# Shaping an antibody Fv against a DUF3892 protein

The target is a DUF3892 domain-containing protein from Nitrososphaerota.

Target sequence: MEEYEITCVKQDFFGNITHVEVNGKELRSETIVHWLRIKKYSFYTYKEDNKVYIYPKKNWLSGWFLTTDPYSDQANNLEFLCKC

Starting Fv, numbered sequentially along each chain: VH: EVQLQESGPSLVKPSQTLSLTCSVTGDITEFQMWSWIRKFPGNKLEYMGYIKLNGKIYYHPSLKSRISITRDTSKNQYYLQLNSVTTEDTATYYCASNNLEVWGAGTTVTVSS VL: DIVLTQSPATLSVTPGDSVSLSCRASQSVSYTLHWYQQKSHESPRLLIKYAEFRLSGIPSRFSGSGSGTDFTLSINSVETEDFGMYFCQQAYKYPATFGGGTKLEIK

Computed backbone of the complex, before any changes:
Amino acid sequence: MEEYEITCVKQDFFGNITHVEVNGKELRSETIVHWLRIKKYSFYTYKEDNKVYIYPKKNWLSGWFLTTDPYSDQANNLEFLCKC
Amino acid sequence: EVQLQESGPSLVKPSQTLSLTCSVTGDITEFQMWSWIRKFPGNKLEYMGYIKLNGKIYYHPSLKSRISITRDTSKNQYYLQLNSVTTEDTATYYCASNNLEVWGAGTTVTVSS
Amino acid sequence: DIVLTQSPATLSVTPGDSVSLSCRASQSVSYTLHWYQQKSHESPRLLIKYAEFRLSGIPSRFSGSGSGTDFTLSINSVETEDFGMYFCQQAYKYPATFGGGTKLEIK
């Protein structure tokens, strides 16, 4: 399965991740969620020089989002990435 | 299943402080943010501010000198305080969850002598 | 502040008509534009988030499109329960702002 790096993110006013950058291309977070859920691609990033994988997680109220820790109740744990 | 309900006075005199409570019932496990929104006569909506579960707060710039948003998580209650009100603060006040997916029923506040 | 201009202010239709409601932003909001319905004596209800994603439970006759500055909410074959106010809202930049609304009323 092909793996791609997410290098930066964009957030909306509420703090939700709306876009990510992959290989210099801006993609909507929903596209990444879809590919993760159908297991078409894997995505990763670096946190403090450590490779960490990206997972889809569902909030029953707000819907699907991206996380590096699917067992955390924290949203937007991709905030450590540079803003695009 | 989750319900939000606003409560407080329906009439406040000018120069006084408007205090409202948002009471939340049901399963709030996935709630991370609570917002206050008001609707003026004439159907104009204004996003007033929020408080997040992690304690982060935002206030609309035009209100920042008079607004306070606080909470008591042990009671599942979220509070709006608006100081020094005028007749221009007459509106229906709503609380709402996260990305405004769930709204309270609203409470109408009239500011009048 | 980003100004959202909704047009028309009022739209009078017969049930069964198809309609489009416009929301124009004073500057780009990318896809971060949401649509709400508010019927008489009710609180607002989120219909569409991020320009095009219908919330669970919203009828398929509602759809959204657009990006940047120009956005459209479409209602195919308006039903009697659809009459009321429709608001757009941007959540792209501080402060979050709402449009002035479009009233959908029976002709």

All structures and binding effects described here are computed, and none has been measured.

## The light-chain loops and the site around target Phe13 and Phe14

Q: Round 1 makes VL Y94F + VL A96Y in CDR-L3. What happens?

A: Predicted affinity falls sharply, and the starting design remains the parent, the design on which the next mutations are made. VL Tyr94 and Ala96 both rest against target Phe13. The variant cannot be placed reliably, so its contacts are unknown. A tyrosine may not fit where alanine did, though VL position 94 also loses its hydroxyl.

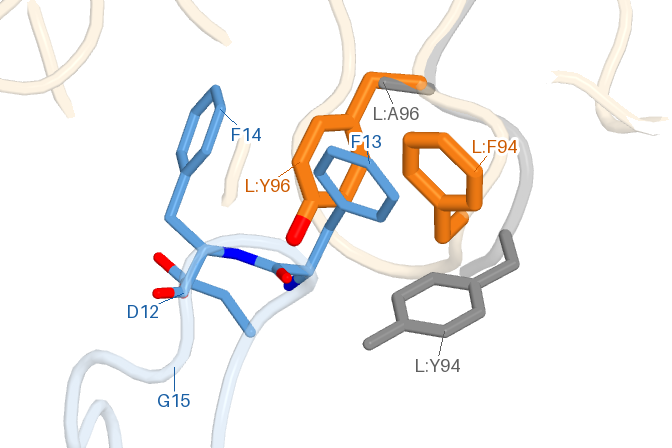
VL Y94F + VL A96Y laid onto the parent's pose near target Phe13 and Phe14, with old side chains gray, new ones orange and target residues blue. In every panel, a dashed line is a polar contact in that particular model; some don't hold up in repeat predictions, and the text doesn't count them.

Q: How does round 2, VH N99S + VL T32I, compare?

A: It is predicted to bind more tightly and becomes the parent. In CDR-H3, Ser99 keeps the asparagine's hydrogen bond to target Asn16 and adds packing against target Phe14. In CDR-L1, the larger Ile32 settles against target Asp12 and Thr18, which threonine only grazed. Closer packing plausibly helps, but either mutation could be responsible, and hydrogen bonds shift elsewhere too.

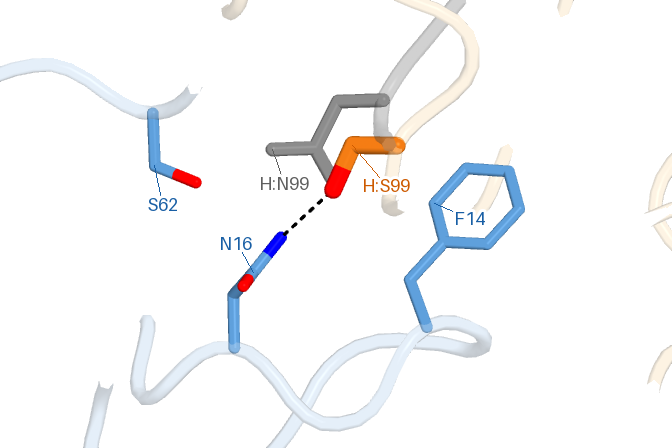
VH N99S with target Phe14, Asn16 and Ser62.

Q: What comes of VL A91K + VL Y94T in round 3?

A: The pair ranks worse than the parent. VL Lys91 keeps the backbone hydrogen bond to target Phe13 and the contact with target Phe14, while VL Thr94 still meets target Phe13. Nearby, VL Tyr31 and Tyr50 lose hydrogen bonds to target Thr18 and Asn16, respectively. A long, charged side chain may sit awkwardly beside the target's rings.

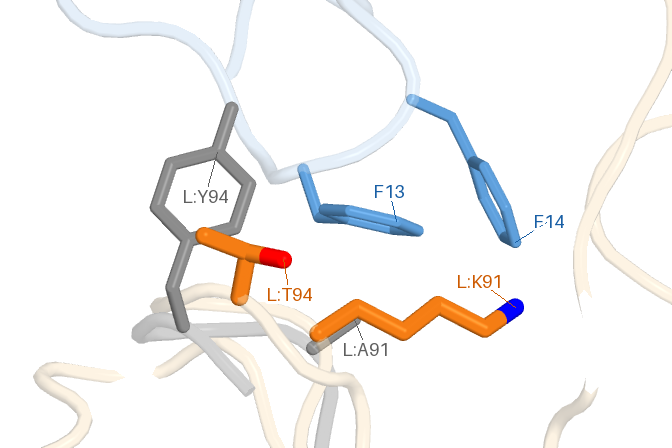
VL A91K + VL Y94T with target Phe13 and Phe14.

Q: Round 4 tries VL Y31Q + VL A96Y. How does it fare?

A: It is predicted to bind far worse. In the parent, VL Tyr31 hydrogen-bonds to the target's Thr18 backbone and lies against its His19 and Arg28. The variant yields no trustworthy complex. Both rounds containing VL A96Y end this way, suggesting crowding at target Phe13, although that mutation is never tested alone.

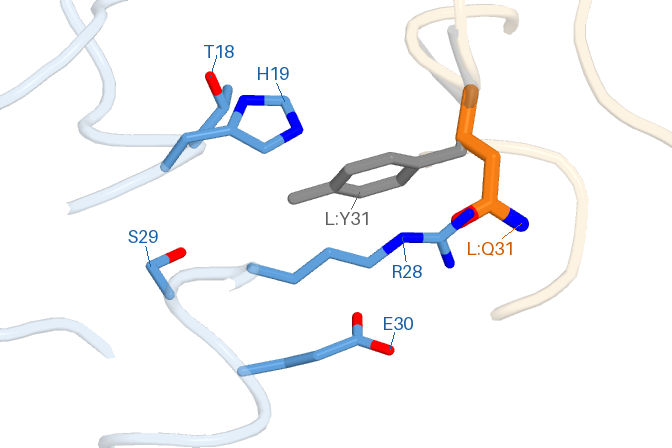
VL Y31Q laid onto the parent's pose near target Thr18, His19 and Arg28.

Q: What does VH M33L + VL S30D do in round 5?

A: Predicted affinity rises, and both mutations carry forward. VH Leu33 preserves methionine's hydrophobic contact with target Phe14. VL Ser30 hardly reached target His19, whereas aspartate hydrogen-bonds to it and forms a salt bridge with target Arg28. Charge pairing is a plausible explanation, though leucine may contribute too.

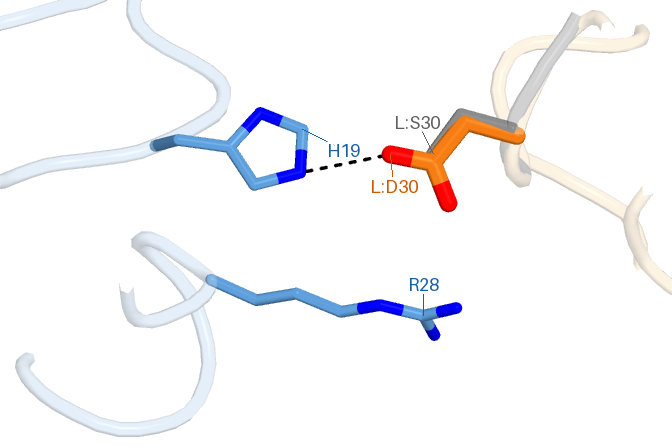
VL S30D with target His19 and Arg28.

Q: And VH E101T + VL Y31W, in round 6?

A: This variant is predicted to bind more weakly. VH Thr101 touches target Leu61 as glutamate did. VL Trp31 still lies against target His19 and Arg28, but lacks tyrosine's hydroxyl and loses the hydrogen bond and packing with target Thr18. Neighbouring VL Asp30 also loses its hydrogen bond to target His19, so the larger ring may disturb this patch.

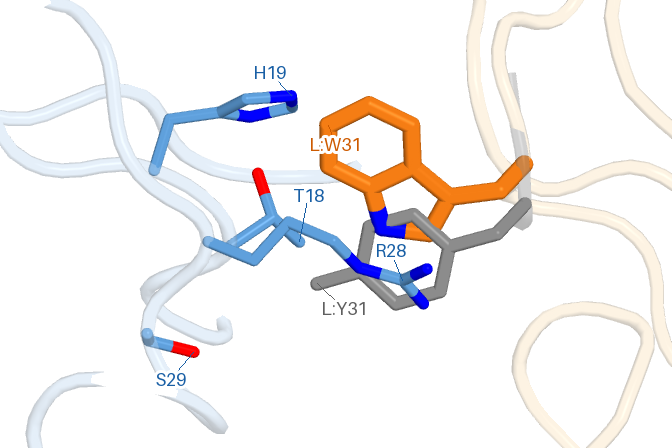
VL Y31W with target Thr18, His19 and Arg28.

## The heavy-chain loops and the target's hydrophobic side chains

Q: Round 7 introduces VH F31Y + VH N98A. What is the result?

A: Predicted affinity is lower. VH Phe31 and Asn98 both pack against target Leu61, and neither replacement does. VH Tyr31 only brushes target Trp60, and VH Ala98 scarcely reaches target Phe14. VH Glu30 also lets go of target Trp60. Poorer coverage of this hydrophobic loop probably accounts for the loss.

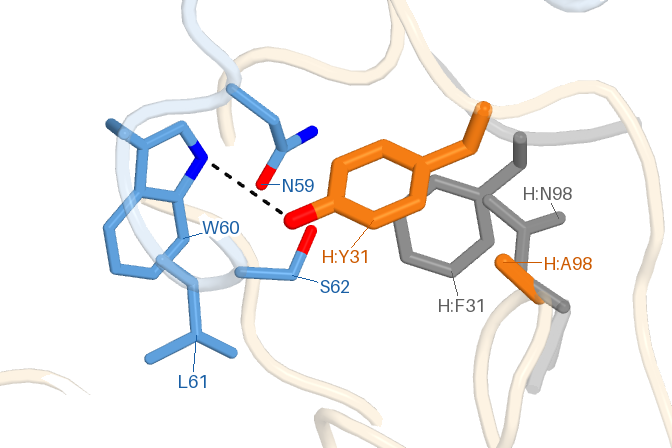
VH F31Y + VH N98A with target Asn59, Trp60, Leu61 and Ser62.

Q: Where does round 8, VH L100M + VL Y94W, rank?

A: It ranks far worse. VH Leu100 packs against target Phe14, but the more flexible methionine finds no lasting contact. VL Trp94 still meets target Phe13, while framework VH Tyr47 loses touch with that ring. The missing leucine contact, the bulkier tryptophan or both may spoil the fit.

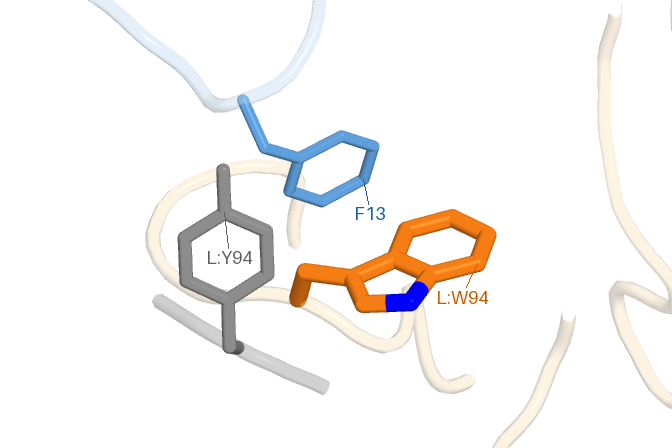
VL Y94W with target Phe13.

Q: What follows from VH K52F + VH L100V in round 9?

A: Predicted affinity falls steeply. In the parent, CDR-H2 Lys52 just skirts target Phe14, Gly15 and Glu79. The variant has no reliable placement, so contacts cannot explain the result. Valine may be too short to reach target Phe14, and phenylalanine removes a positive charge near target Glu79.

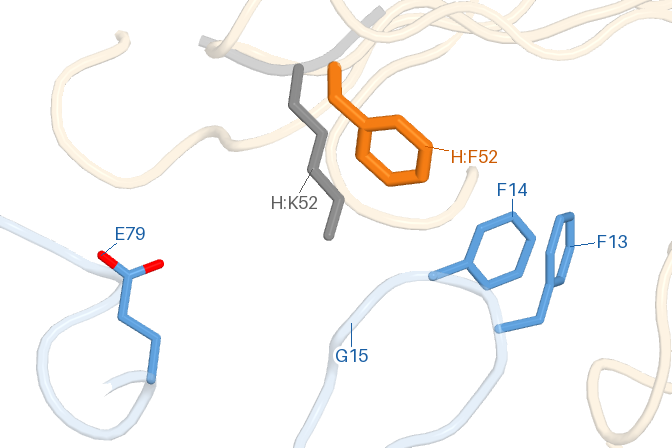
VH K52F with target Phe13, Phe14, Gly15 and Glu79.

Q: Round 10 combines VH Y58F + VL I32N. How does it do?

A: It is predicted to bind worse. VH Phe58 retains tyrosine's packing against target Phe13. VL Asn32 gains a hydrogen bond to target Asp12 but gives up isoleucine's packing there and on target Thr18. Together with round 2, this suggests that nonpolar bulk suits VL position 32 better than a polar group.

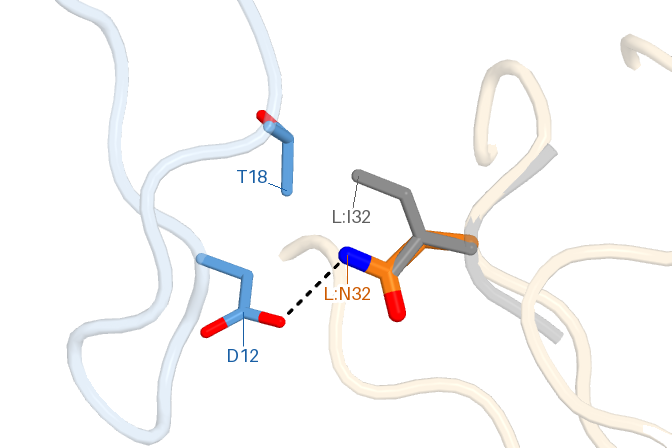
VL I32N with target Asp12 and Thr18.

## CDR-H1, CDR-L1 and the edges of the site

Q: What is the effect of VH Q32N + VL F53L in round 11?

A: The variant is predicted to bind better and becomes the parent. VH Gln32 leaned on target Ala75, while the shorter asparagine hydrogen-bonds to target Gln74, as the backbone of VH Thr29 now does. VL Leu53 drops phenylalanine's contact with target Glu30. The new bonds may outweigh both that loss and the approach of VH Glu30 to the similarly charged target Asp73, though neither mutation is tested separately.

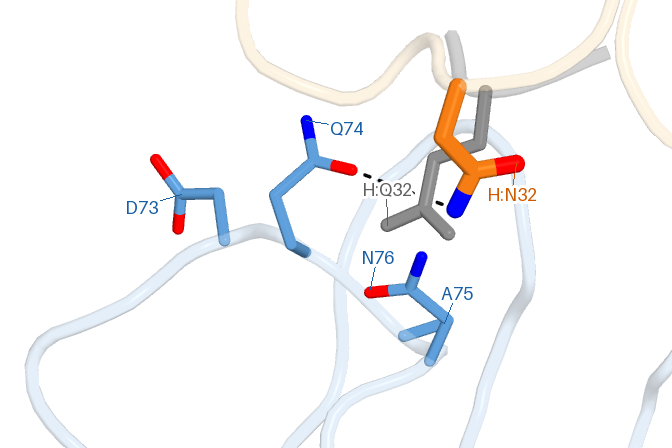
VH Q32N with target Asp73, Gln74, Ala75 and Asn76.

Q: Round 12 applies VH E101T + VL Y31W to this parent. What happens?

A: Predicted affinity is much lower. VH Thr101 keeps the contact with target Leu61. VL Tyr31 now only grazes target Arg28, whereas tryptophan packs against it and target His19. These contacts do not explain the large drop, a reminder that added contact need not improve a prediction.

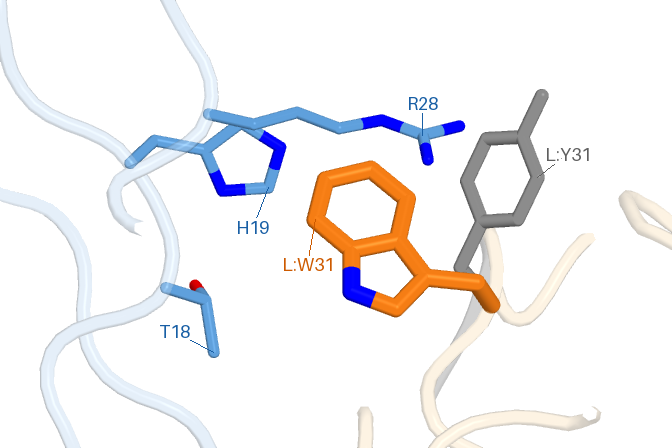
VL Y31W beside target Thr18, His19 and Arg28.

Q: How does VH N32Y + VL Y31W fare in round 13?

A: It ranks worse. VH Tyr32 hydrogen-bonds to target Asn16 and Ser62 in place of target Gln74, and VH Thr29 loses its bond to that glutamine too. VL Trp31 again lies against target His19 and Arg28. Giving up the Gln74 bonds may be costly, but the tryptophan could equally be responsible.

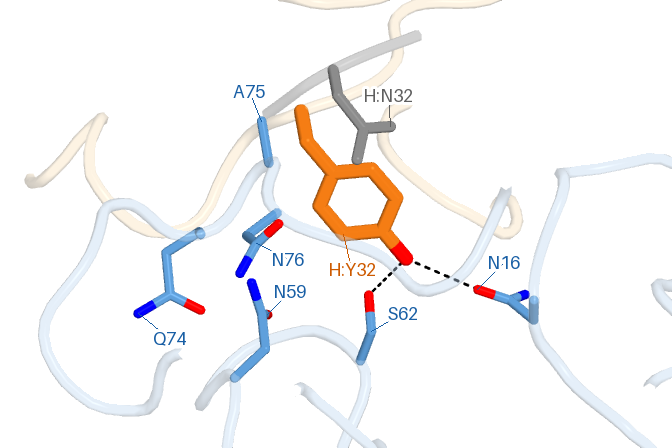
VH N32Y with target Asn16, Ser62 and Gln74.

Q: What about VL Y31W + VL K93Y in round 14?

A: This pair is predicted to bind more weakly. VL Lys93 has no stable target contact, and tyrosine there only skims target Phe13. VL Trp31 repeats its packing against target His19 and Arg28. With so little changing at position 93, the tryptophan is the likelier cause.

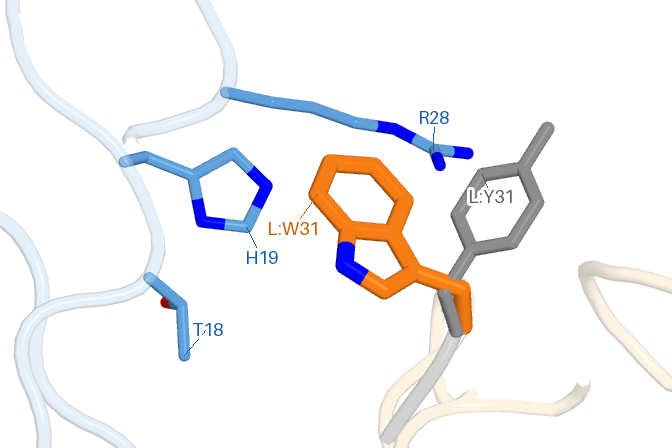
VL Y31W near target Thr18, His19 and Arg28.

Q: Round 15 makes VH E101T + VL Y94E. How does it compare?

A: Predicted affinity is about the same, and the parent is kept. VH Thr101 still meets target Leu61, and VL Glu94 still meets target Phe13. Unless their effects cancel, both mutations are tolerated, which again points toward VL Trp31 in rounds 6 and 12.

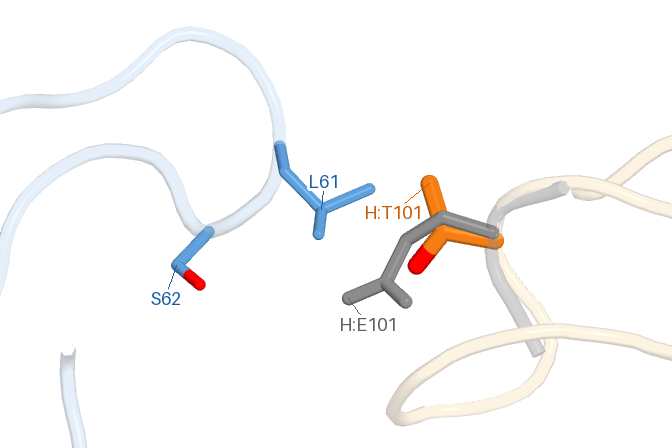
VH E101T with target Leu61 and Ser62.

Q: What does round 16, VH F31W + VH Y50W, produce?

A: Predicted affinity falls. VH Trp31 keeps the packing against target Trp60 and Leu61, and VH Trp50 keeps that against target Phe13. However, the backbone at VH positions 29 and 31 no longer hydrogen-bonds to target Gln74, and VH Glu30 loses contacts with target Trp60. The larger rings may displace CDR-H1.

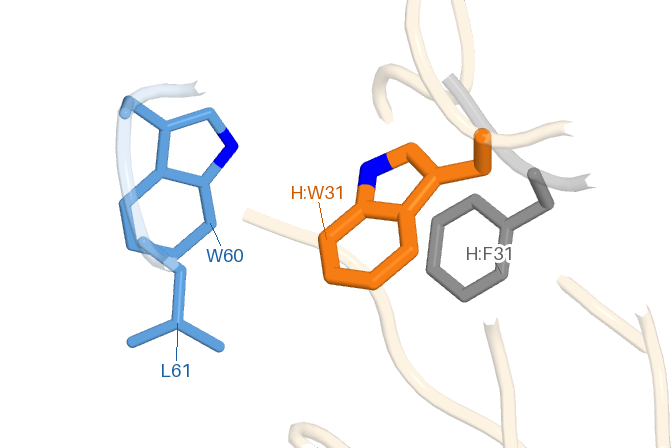
VH F31W with target Trp60 and Leu61.

## The whole interface

The best design is the one from round 11, carrying VH Q32N + M33L + N99S and VL S30D + T32I + F53L. It ranks far better than the start, and its interface is modelled with moderate confidence.

Final sequences: VH: EVQLQESGPSLVKPSQTLSLTCSVTGDITEFNLWSWIRKFPGNKLEYMGYIKLNGKIYYHPSLKSRISITRDTSKNQYYLQLNSVTTEDTATYYCASNSLEVWGAGTTVTVSS VL: DIVLTQSPATLSVTPGDSVSLSCRASQSVDYILHWYQQKSHESPRLLIKYAELRLSGIPSRFSGSGSGTDFTLSINSVETEDFGMYFCQQAYKYPATFGGGTKLEIK

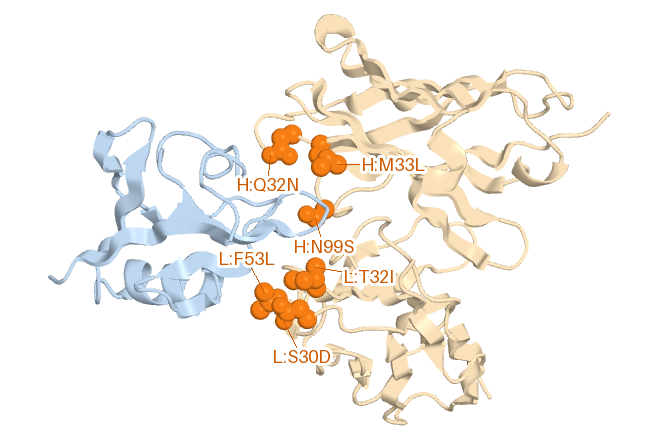
The final complex, with the target pale blue, the binder pale orange and side chains that differ from the start as orange spheres.

The predictions favor a snug, largely hydrophobic pocket for target Phe13 and Phe14. It combines aromatic VH Tyr47, Tyr50 and Tyr58, aliphatic VH Leu33 and Leu100, and small VH Ser99, VL Ala91 and VL Ala96. They also favor VH Phe31 and Asn98 against the target's Trp60–Leu61 loop, a short amide at VH position 32 for target Gln74, and nonpolar VL Ile32 against target Asp12 and Thr18. VL Tyr50 supplies hydrogen bonds to target Asp12 and Asn16. The case for VL Asp30 is less secure, since its salt bridge does not persist in the final model.

Because mutations come in pairs, the cautions are inferences. The predictions discourage bulk at VL positions 91 and 96, tryptophan at VL position 31, larger rings at VH position 31, and replacing VH Leu100. VH position 101 and VL position 94 appear to allow some change, at least to threonine and glutamate together.